Target, a DUF6457 domain-containing protein from Actinomycetes: MSELDRWVAAASAELGVPREDVAVTTVLDMARDVAHSVVRPGAPVTAYLMGLAVGRGADLTEVAERVTAMALSWTPATEQA

Starting antibody Fv, heavy and light variable domains: VH: QVQLKQSDAELVKPGASVKISCKASGYNFTVYLMHWVKQKPEQGLDWIGYIIPQYDNTKYNEKFKDKVTLTADKSSSTASMHLNSLTSEDSAVYFCKRGRPSTEYWGQGTTLTVSS VL: DILMTQSHKFMSTSVGDRVSITCKASQDVDYALAWYQQKPGRSPKVLIYSISKRQTGVPDRFTGSGSGTDFTLTISNVQSEDLTDYFCQQSLDEPPTFGVGTKLELK

Co-folded model of the target and the binder:
């Protein structure tokens, strides 16, 4: 069991979230795309935004794909300048 | 239910071009990346690239950059792969697939045979 | 490109046995390692993603392990339907790359 897996198990229990609801791989994949294509701090902020959207009833897989598609098509300001 | 239906097998001559299509159903076609993969016997699988239908954005494996063009038609939910200047090395089974390993779906494959 | 090496192209086993298929990456692939099964004439089917996570519907006799560059797919209590092709894939770096596969055959 990885250290991340141990942490997620403990944190999800503390927050009352079923461990099976935590799609770690999906979040990690999205975070990598945002960090590389947009900006590194965007990764945790976007993960939070996804959590809010899912909490309001959105489908996690679709939200993650929308964000990934947007991130991979993003034009950072440094390239425009 | 998510389904990716690919076009039928093709038998073509060297030097020709071919288009392999992948029609998606059961999900919102525009928001998911569509990937393409080449499989040759004994040589395994090669990732060709992806297209993002919502943004019409493509990324290619350098190996295929001059061989392949990826397109998507949002109105028909169909992704297509165009291969040019065909040689026997292009003979393979080609797959479209949606998503990453945790959430992916594969088309049934399209066999391309390039023969004189 | 990250090279994925499966050292055995063929492995022989018997129904009921335990077999381990190995995959070595040319550099660290972090969590982004998957195992696929492919039967003749069919599309690949993911068995394991993120090194050790079983895909929905995959029997628990399939287990993934490893870290860094060295990974293992273990099949306990091999069934006749398991006698087919297995390959690993990394998706940490573009291009995602695949092992050439290991064919599991009846001894």
């Amino acid at each position: 069991m990885s250290e991340l897996d141990r942490w997620v198990a403990a944190a999800s229990a503390e927050l009352g979230v079923p461990r099976e609801d935590v799609a770690v791989t999906t979040v990690l994949d999205m975070a990598r795309d945002v960090a590389h294509s947009v900006v590194r701090p965007g990764a945790p902020v976007t993960a939070y935004l996804m959590g809010l959207a899912v909490g309001r009833g959105a489908d996690l897989t679709e939200v993650a794909e929308r964000v990934t598609a947007m991130a991979l098509s993003w034009t950072p300001a440094t390239e425009q300048a | 239910q998510v389904q990716l239906k690919q076009s039928d097998a093709e038998l073509v001559k060297p030097g020709a071009s071919v288009k392999i299509s992948c029609k998606a159903s059961g999900y919102n076609f525009t928001v998911y990346l569509m990937h393409w993969v080449k499989q040759k016997p004994e040589q395994g699988l090669d990732w060709i690239g992806y297209i993002i239908p919502q943004y019409d954005n493509t990324k290619y494996n350098e190996k295929f950059k001059d061989k392949v063009t990826l397109t998507a038609d949002k109105s028909s939910s169909t992704a297509s792969m165009h291969l040019n200047s065909l040689t026997s090395e292009d003979s393979a089974v080609y797959f479209c697939k949606r998503g990453r390993p945790s959430t992916e779906y594969w088309g049934q494959g399209t066999t391309l045979t390039v023969s004189s | 490109d990250i090279l994925m090496t499966q050292s055995h192209k063929f492995m022989s086993t018997s129904v009921g046995d335990r077999v381990s298929i190995t995959c070595k990456a040319s550099q660290d692939v972090d969590y982004a390692l998957a195992w696929y099964q492919q039967k003749p004439g069919r599309s690949p089917k993911v068995l394991i993603y993120s090194i050790s996570k079983r895909q929905t519907g995959v029997p628990d006799r399939f287990t993934g392990s490893g870290s860094g560059t060295d990974f293992t797919l273990t099949i306990s209590n091999v069934q006749s339907e398991d006698l087919t092709d297995y390959f690993c894939q990394q998706s940490l770096d573009e291009p995602p790359t695949f092992g050439v596969g290991t064919k599991l055959e009846l001894k």

The site is almost entirely helical. The heavy chain lies mainly against target residues T61 to S73, the light chain against T25 to R32, and heavy R100 reaches the acidic target pair D29 and D33.

Numbering runs sequentially along each chain, and residues without "heavy" or "light" belong to the target. All structures and binding effects here are computed, not measured. Each trial is compared with the parent sequence, the best design so far.

## Two tryptophans

What happens with heavy Y32W and light L92W? The tyrosine rests against T61 and E65, while the leucine lies on R32 and hydrogen-bonds to it through its backbone.

The calculation has no preference, so the parent sequence stays. Both tryptophans keep the old contacts without finding new partners, and heavy Y50 loses L72.

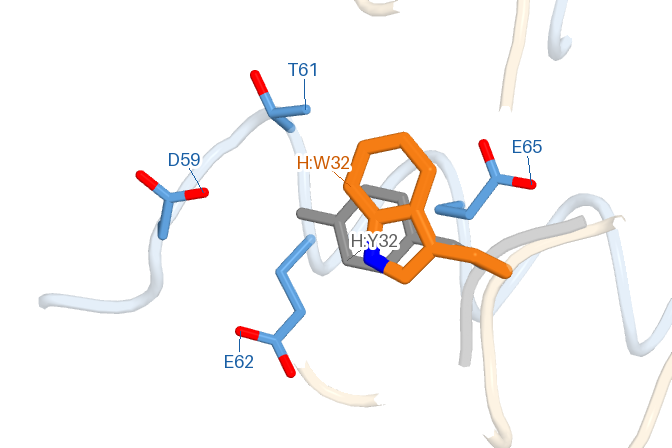
Heavy Y32W near target T61, E62 and E65, with the old side chain gray, the new one orange and the target blue. The close-ups each come from a single predicted structure, whose polar contacts are dashed; the discussion ignores those that don't recur across predictions.

## Two valines

How do heavy L33V and light Y31V fare? The leucine touches A69 and L72, and the tyrosine leans on L28 and hydrogen-bonds to D29 and the nearby backbone.

This variant is far less likely to bind, by the model, which cannot place it reliably. Valine's shorter reach and lack of a hydroxyl may explain this, though either edit could be responsible.

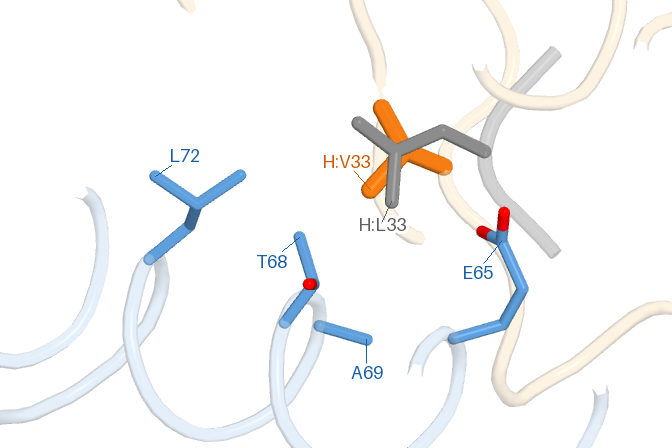
Heavy L33V near target E65, T68, A69 and L72.

## Asparagine and tryptophan

What about heavy T103N with light L92W? The threonine sits against T61, and the leucine against R32.

The pair is predicted to bind more tightly and becomes the parent sequence. Heavy N103 hydrogen-bonds to T61, while light W92 preserves the contacts with R32. The amide plausibly suits threonine's hydroxyl, but neither edit is tested alone.

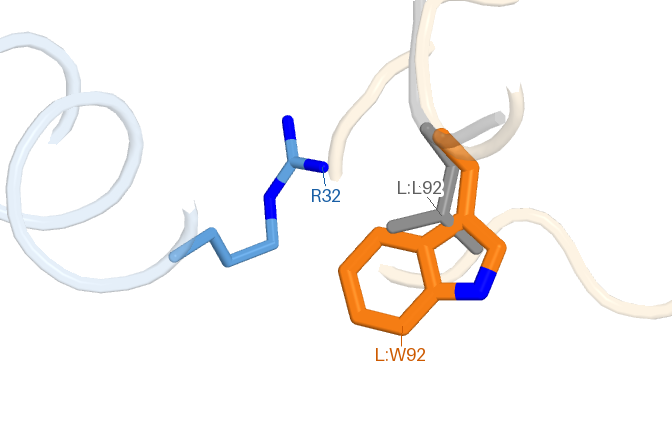
Light L92W beside target R32.

## Edits across three loops

What comes of heavy Y32W, heavy P101N and light K53Y? The tyrosine touches T61 and E65, the proline has no lasting target contact, and the lysine pairs with D5 near the positive R19.

The score is essentially unchanged, and the edits are set aside. Heavy N101 hydrogen-bonds to D29 and light Y53 to D5, but the lysine's salt bridge and heavy N103's hydrogen bond disappear. Gains and losses may cancel.

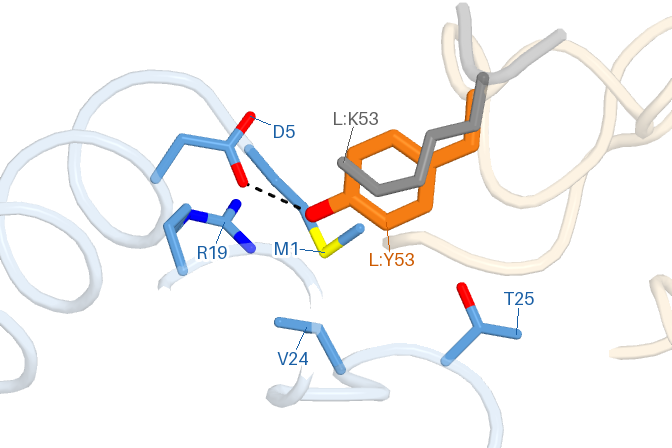
Light K53Y among target M1, D5, R19, V24 and T25.

## A ring and an acid

How does the interface take heavy S102Y and light W92D? The serine touches T25, and the tryptophan covers R32.

The calculation disfavors the pair. Heavy Y102 reaches T26 and hydrogen-bonds to D29, and light D92 forms a salt bridge with R32. However, both light-chain rings, at 31 and 92, are now gone from R32. An exposed charge pair may be poor compensation.

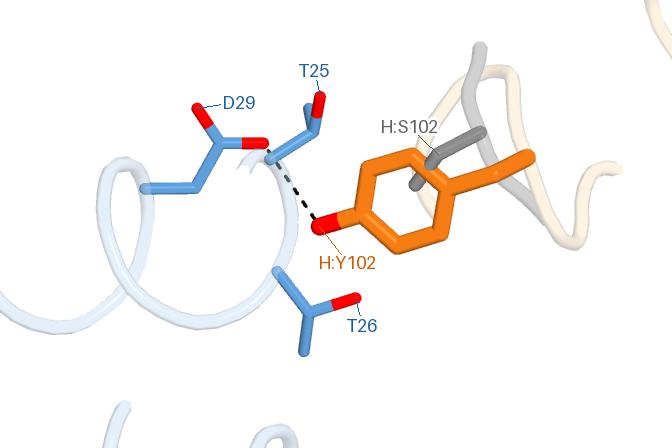
Heavy S102Y near target T25, T26 and D29.

## One larger, one smaller

What do heavy L33Y and heavy N103G do? The leucine touches A69 and L72 and makes a backbone hydrogen bond to E65, while the asparagine bonds to T61.

The result is far inferior by the score. Heavy Y33 meets T68 and L72 but gives up A69 and E65, and the glycine loses T61. The ring may fit poorly, or glycine may loosen its loop.

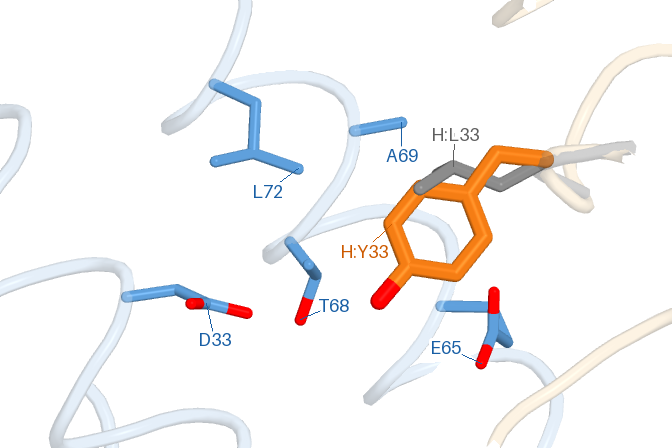
Heavy L33Y near target E65, T68, A69 and L72.

## Bulk and charge

What follows from heavy Y50W, heavy Y55R and heavy S102D? Heavy Y50 touches L72, heavy Y55 spans A69, M70 and S73, and the serine meets T25.

This design is predicted to bind much more weakly. The tryptophan keeps L72, but the arginine only grazes S73, and heavy N57 loses its hydrogen bonds. The aspartate sits near the negative D29. Lost nonpolar cover and charge repulsion could both contribute.

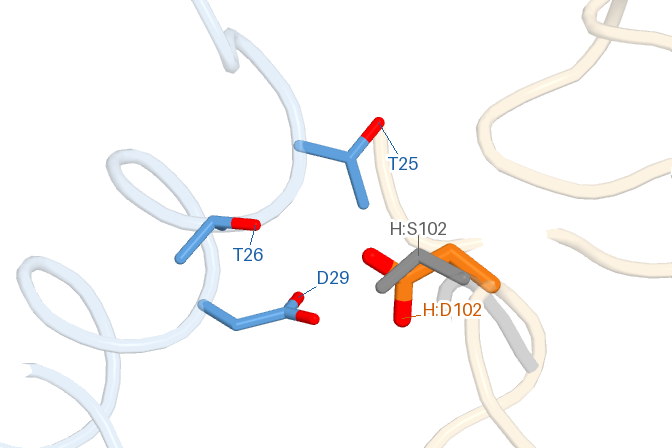
Heavy S102D near target T25, T26 and D29.

## Arginine and methionine

How about heavy N28R and light Y31M? The asparagine just brushes E62 and R66, while the tyrosine lies against L28 and R32 and hydrogen-bonds to D29 and R32.

The calculation strongly disfavors them. Heavy R28 gains a salt bridge with E62 but approaches the positive R66. Light M31 holds no consistent contact, suggesting that a flexible chain cannot replace a hydroxyl-bearing ring here.

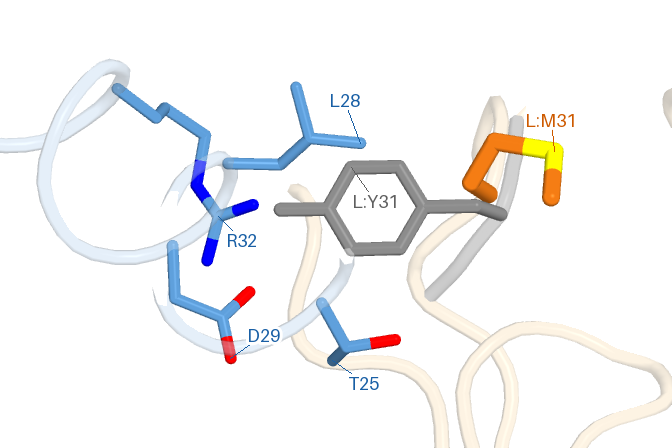
Light Y31M near target T25, L28, D29 and R32.

## Three smaller side chains

Where do heavy V31S, heavy I52V and light W92D lead? The valine touches R66, the isoleucine A69 and L72, and the tryptophan R32.

The variant is predicted to bind more weakly. The serine keeps R66, but heavy V52 no longer reaches L72. Light D92 and light D30 form salt bridges with R32, which loses its hydrogen bonds to light Y31 and light S91. Again, charge pairing seems insufficient.

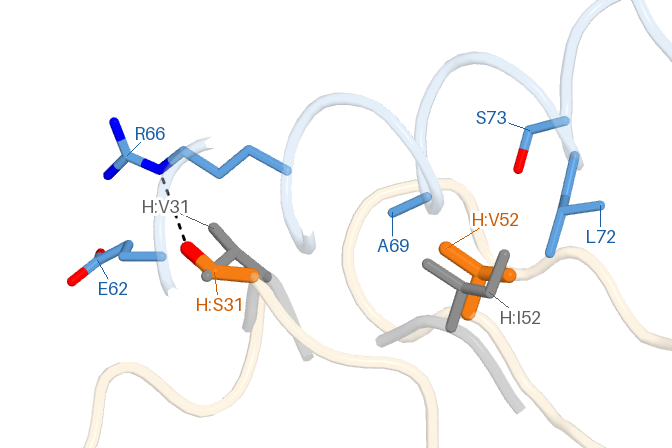
Heavy V31S and heavy I52V near target E62, R66, A69, L72 and S73.

## Proline in the third heavy loop

What does heavy S102P do on its own? The serine rests against T25.

It is favored by the calculation and joins the parent sequence. The proline only skims T26, and heavy N103 settles against T61. The contacts hardly explain the gain; proline may stiffen the loop in a useful shape.

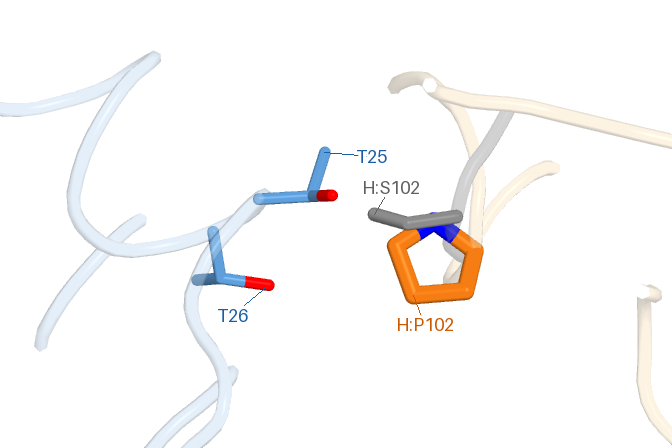
Heavy S102P beside target T25 and T26.

## A ring against the helix

How does heavy I52F fare? The isoleucine sits against A69 and L72.

By the model, this single edit makes the design far less likely to bind. The ring exchanges L72 for R66, while heavy L33 loses L72 and heavy Y55 loses A69. Phenylalanine probably crowds its neighbors off the helix.

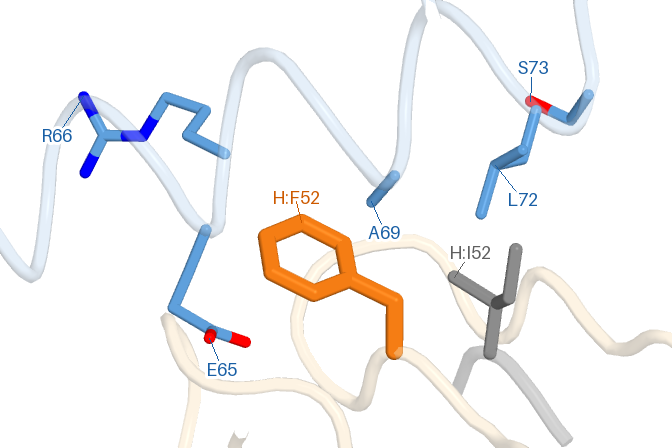
Heavy I52F near target E65, R66, A69, L72 and S73.

## Two prolines and a hydroxyl

What happens with heavy P101Q, heavy P102T and light Y31F? The prolines graze T25, T26 and D29, while the tyrosine touches L28 and R32 and hydrogen-bonds to D29.

The trio is much inferior by the score. The glutamine adds little, and the threonine meets T25. Light F31 touches L28 and D29 without hydrogen-bonding, and heavy R100 ends up near the positive R32. The missing hydroxyl and a looser loop are both plausible causes.

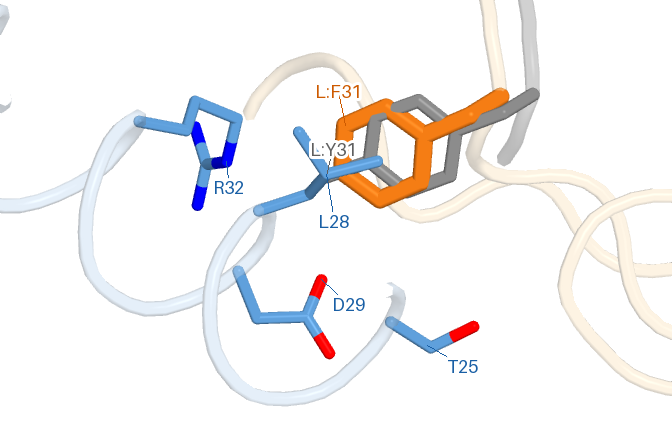
Light Y31F near target T25, L28, D29 and R32.

## Methionine and lysine

What comes of heavy N57M and heavy R100K? The asparagine hydrogen-bonds to S73 and the L72 backbone, and the arginine forms salt bridges with D29 and D33.

The design is far less likely to bind, by the model, and no dependable complex emerges. Methionine lacks the amide, and lysine keeps the charge without arginine's broad hydrogen-bonding tip. Either loss could matter.

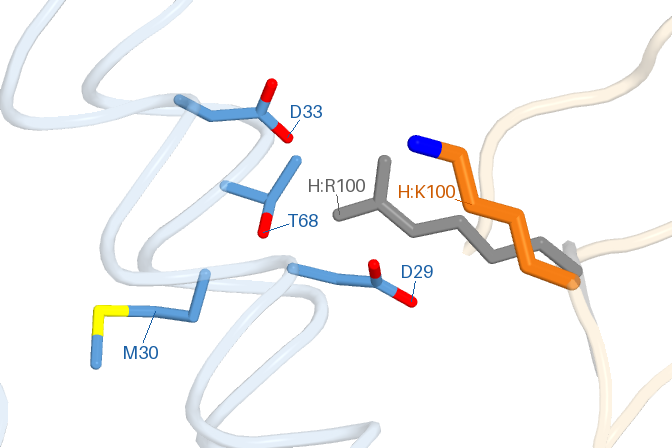
Heavy R100K near target D29, M30, D33 and T68.

## Rearranging charges

What about heavy Y32R, heavy N57L and heavy R100E? The tyrosine touches T61 and E65, the asparagine bonds to L72 and S73, and the arginine pairs with D29 and D33.

The calculation strongly disfavors this set, and its position on the target is uncertain. Glutamate would face like charges and leucine cannot replace the amide's bonds, though the edits' effects cannot be separated.

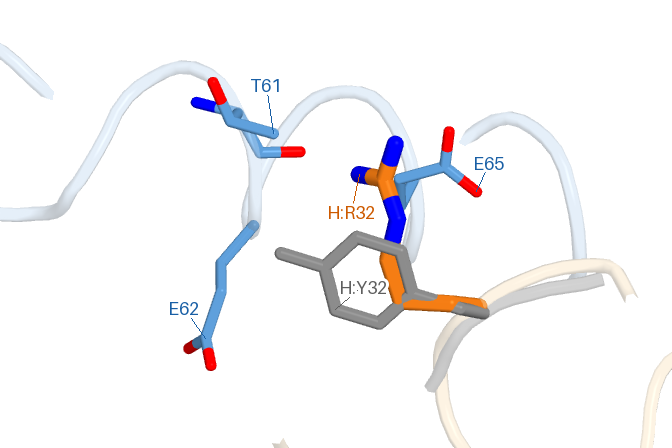
Heavy Y32R near target T61, E62 and E65, with the variant laid onto the earlier design's pose.

## Three loops revisited

How do heavy Y32W, heavy P101N and light K53Y fare alongside heavy P102? The tyrosine touches T61 and E65, the proline brushes T25 and D29, and the lysine pairs with D5.

The combination is predicted to bind more tightly and is kept. Heavy W32 extends to E62, light Y53 touches M1 and hydrogen-bonds to D5, and heavy N101 only grazes D29. Heavy R100 gains a hydrogen bond to T68. These same edits made no difference before heavy S102P, so their value seems to depend on that proline, perhaps through loop shape.

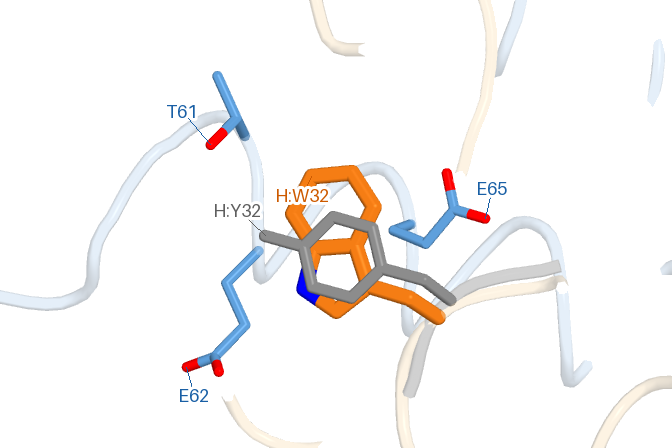
Heavy Y32W against target T61, E62 and E65.

## What this target wants

The best design overall carries heavy Y32W, P101N, S102P and T103N, plus light K53Y and L92W: VH: QVQLKQSDAELVKPGASVKISCKASGYNFTVWLMHWVKQKPEQGLDWIGYIIPQYDNTKYNEKFKDKVTLTADKSSSTASMHLNSLTSEDSAVYFCKRGRNPNEYWGQGTTLTVSS VL: DILMTQSHKFMSTSVGDRVSITCKASQDVDYALAWYQQKPGRSPKVLIYSISYRQTGVPDRFTGSGSGTDFTLTISNVQSEDLTDYFCQQSWDEPPTFGVGTKLELK

It is far superior to the start by the score, and the model is confident of its interface.

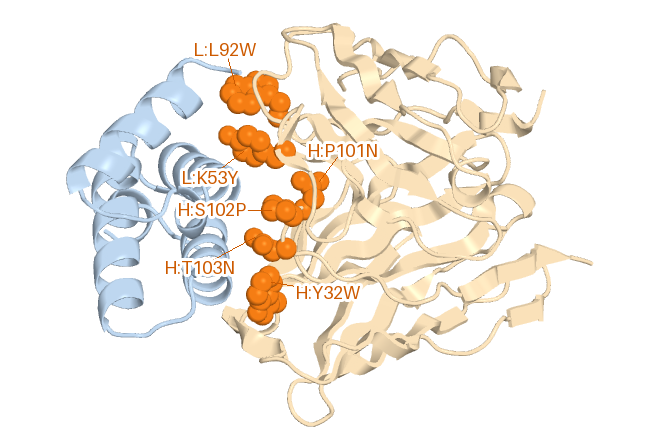
The final complex, with the target pale blue, the binder pale orange and side chains that differ from the start as orange spheres.

Around D29, R32 and D33, the predictions favor light Y31 with its ring and hydroxyl, arginine at heavy 100, and tryptophan over aspartate at light 92. Along A69 to S73, they favor medium aliphatic side chains at heavy 33 and 52, tyrosines at heavy 50 and 55, and a hydrogen-bonding amide at heavy 57.

They also favor proline at heavy 102 and asparagine at heavy 103. With those in place, the calculation prefers the set of heavy W32, heavy N101 and light Y53, whose rings cover T61 to E65 and the target's N-terminus.

The predictions argue against a bulky ring at heavy 52, acids facing D29 and D33, and trading close packing for salt bridges. Only heavy S102P and heavy I52F are tested alone, so the other preferences are inferred from combinations.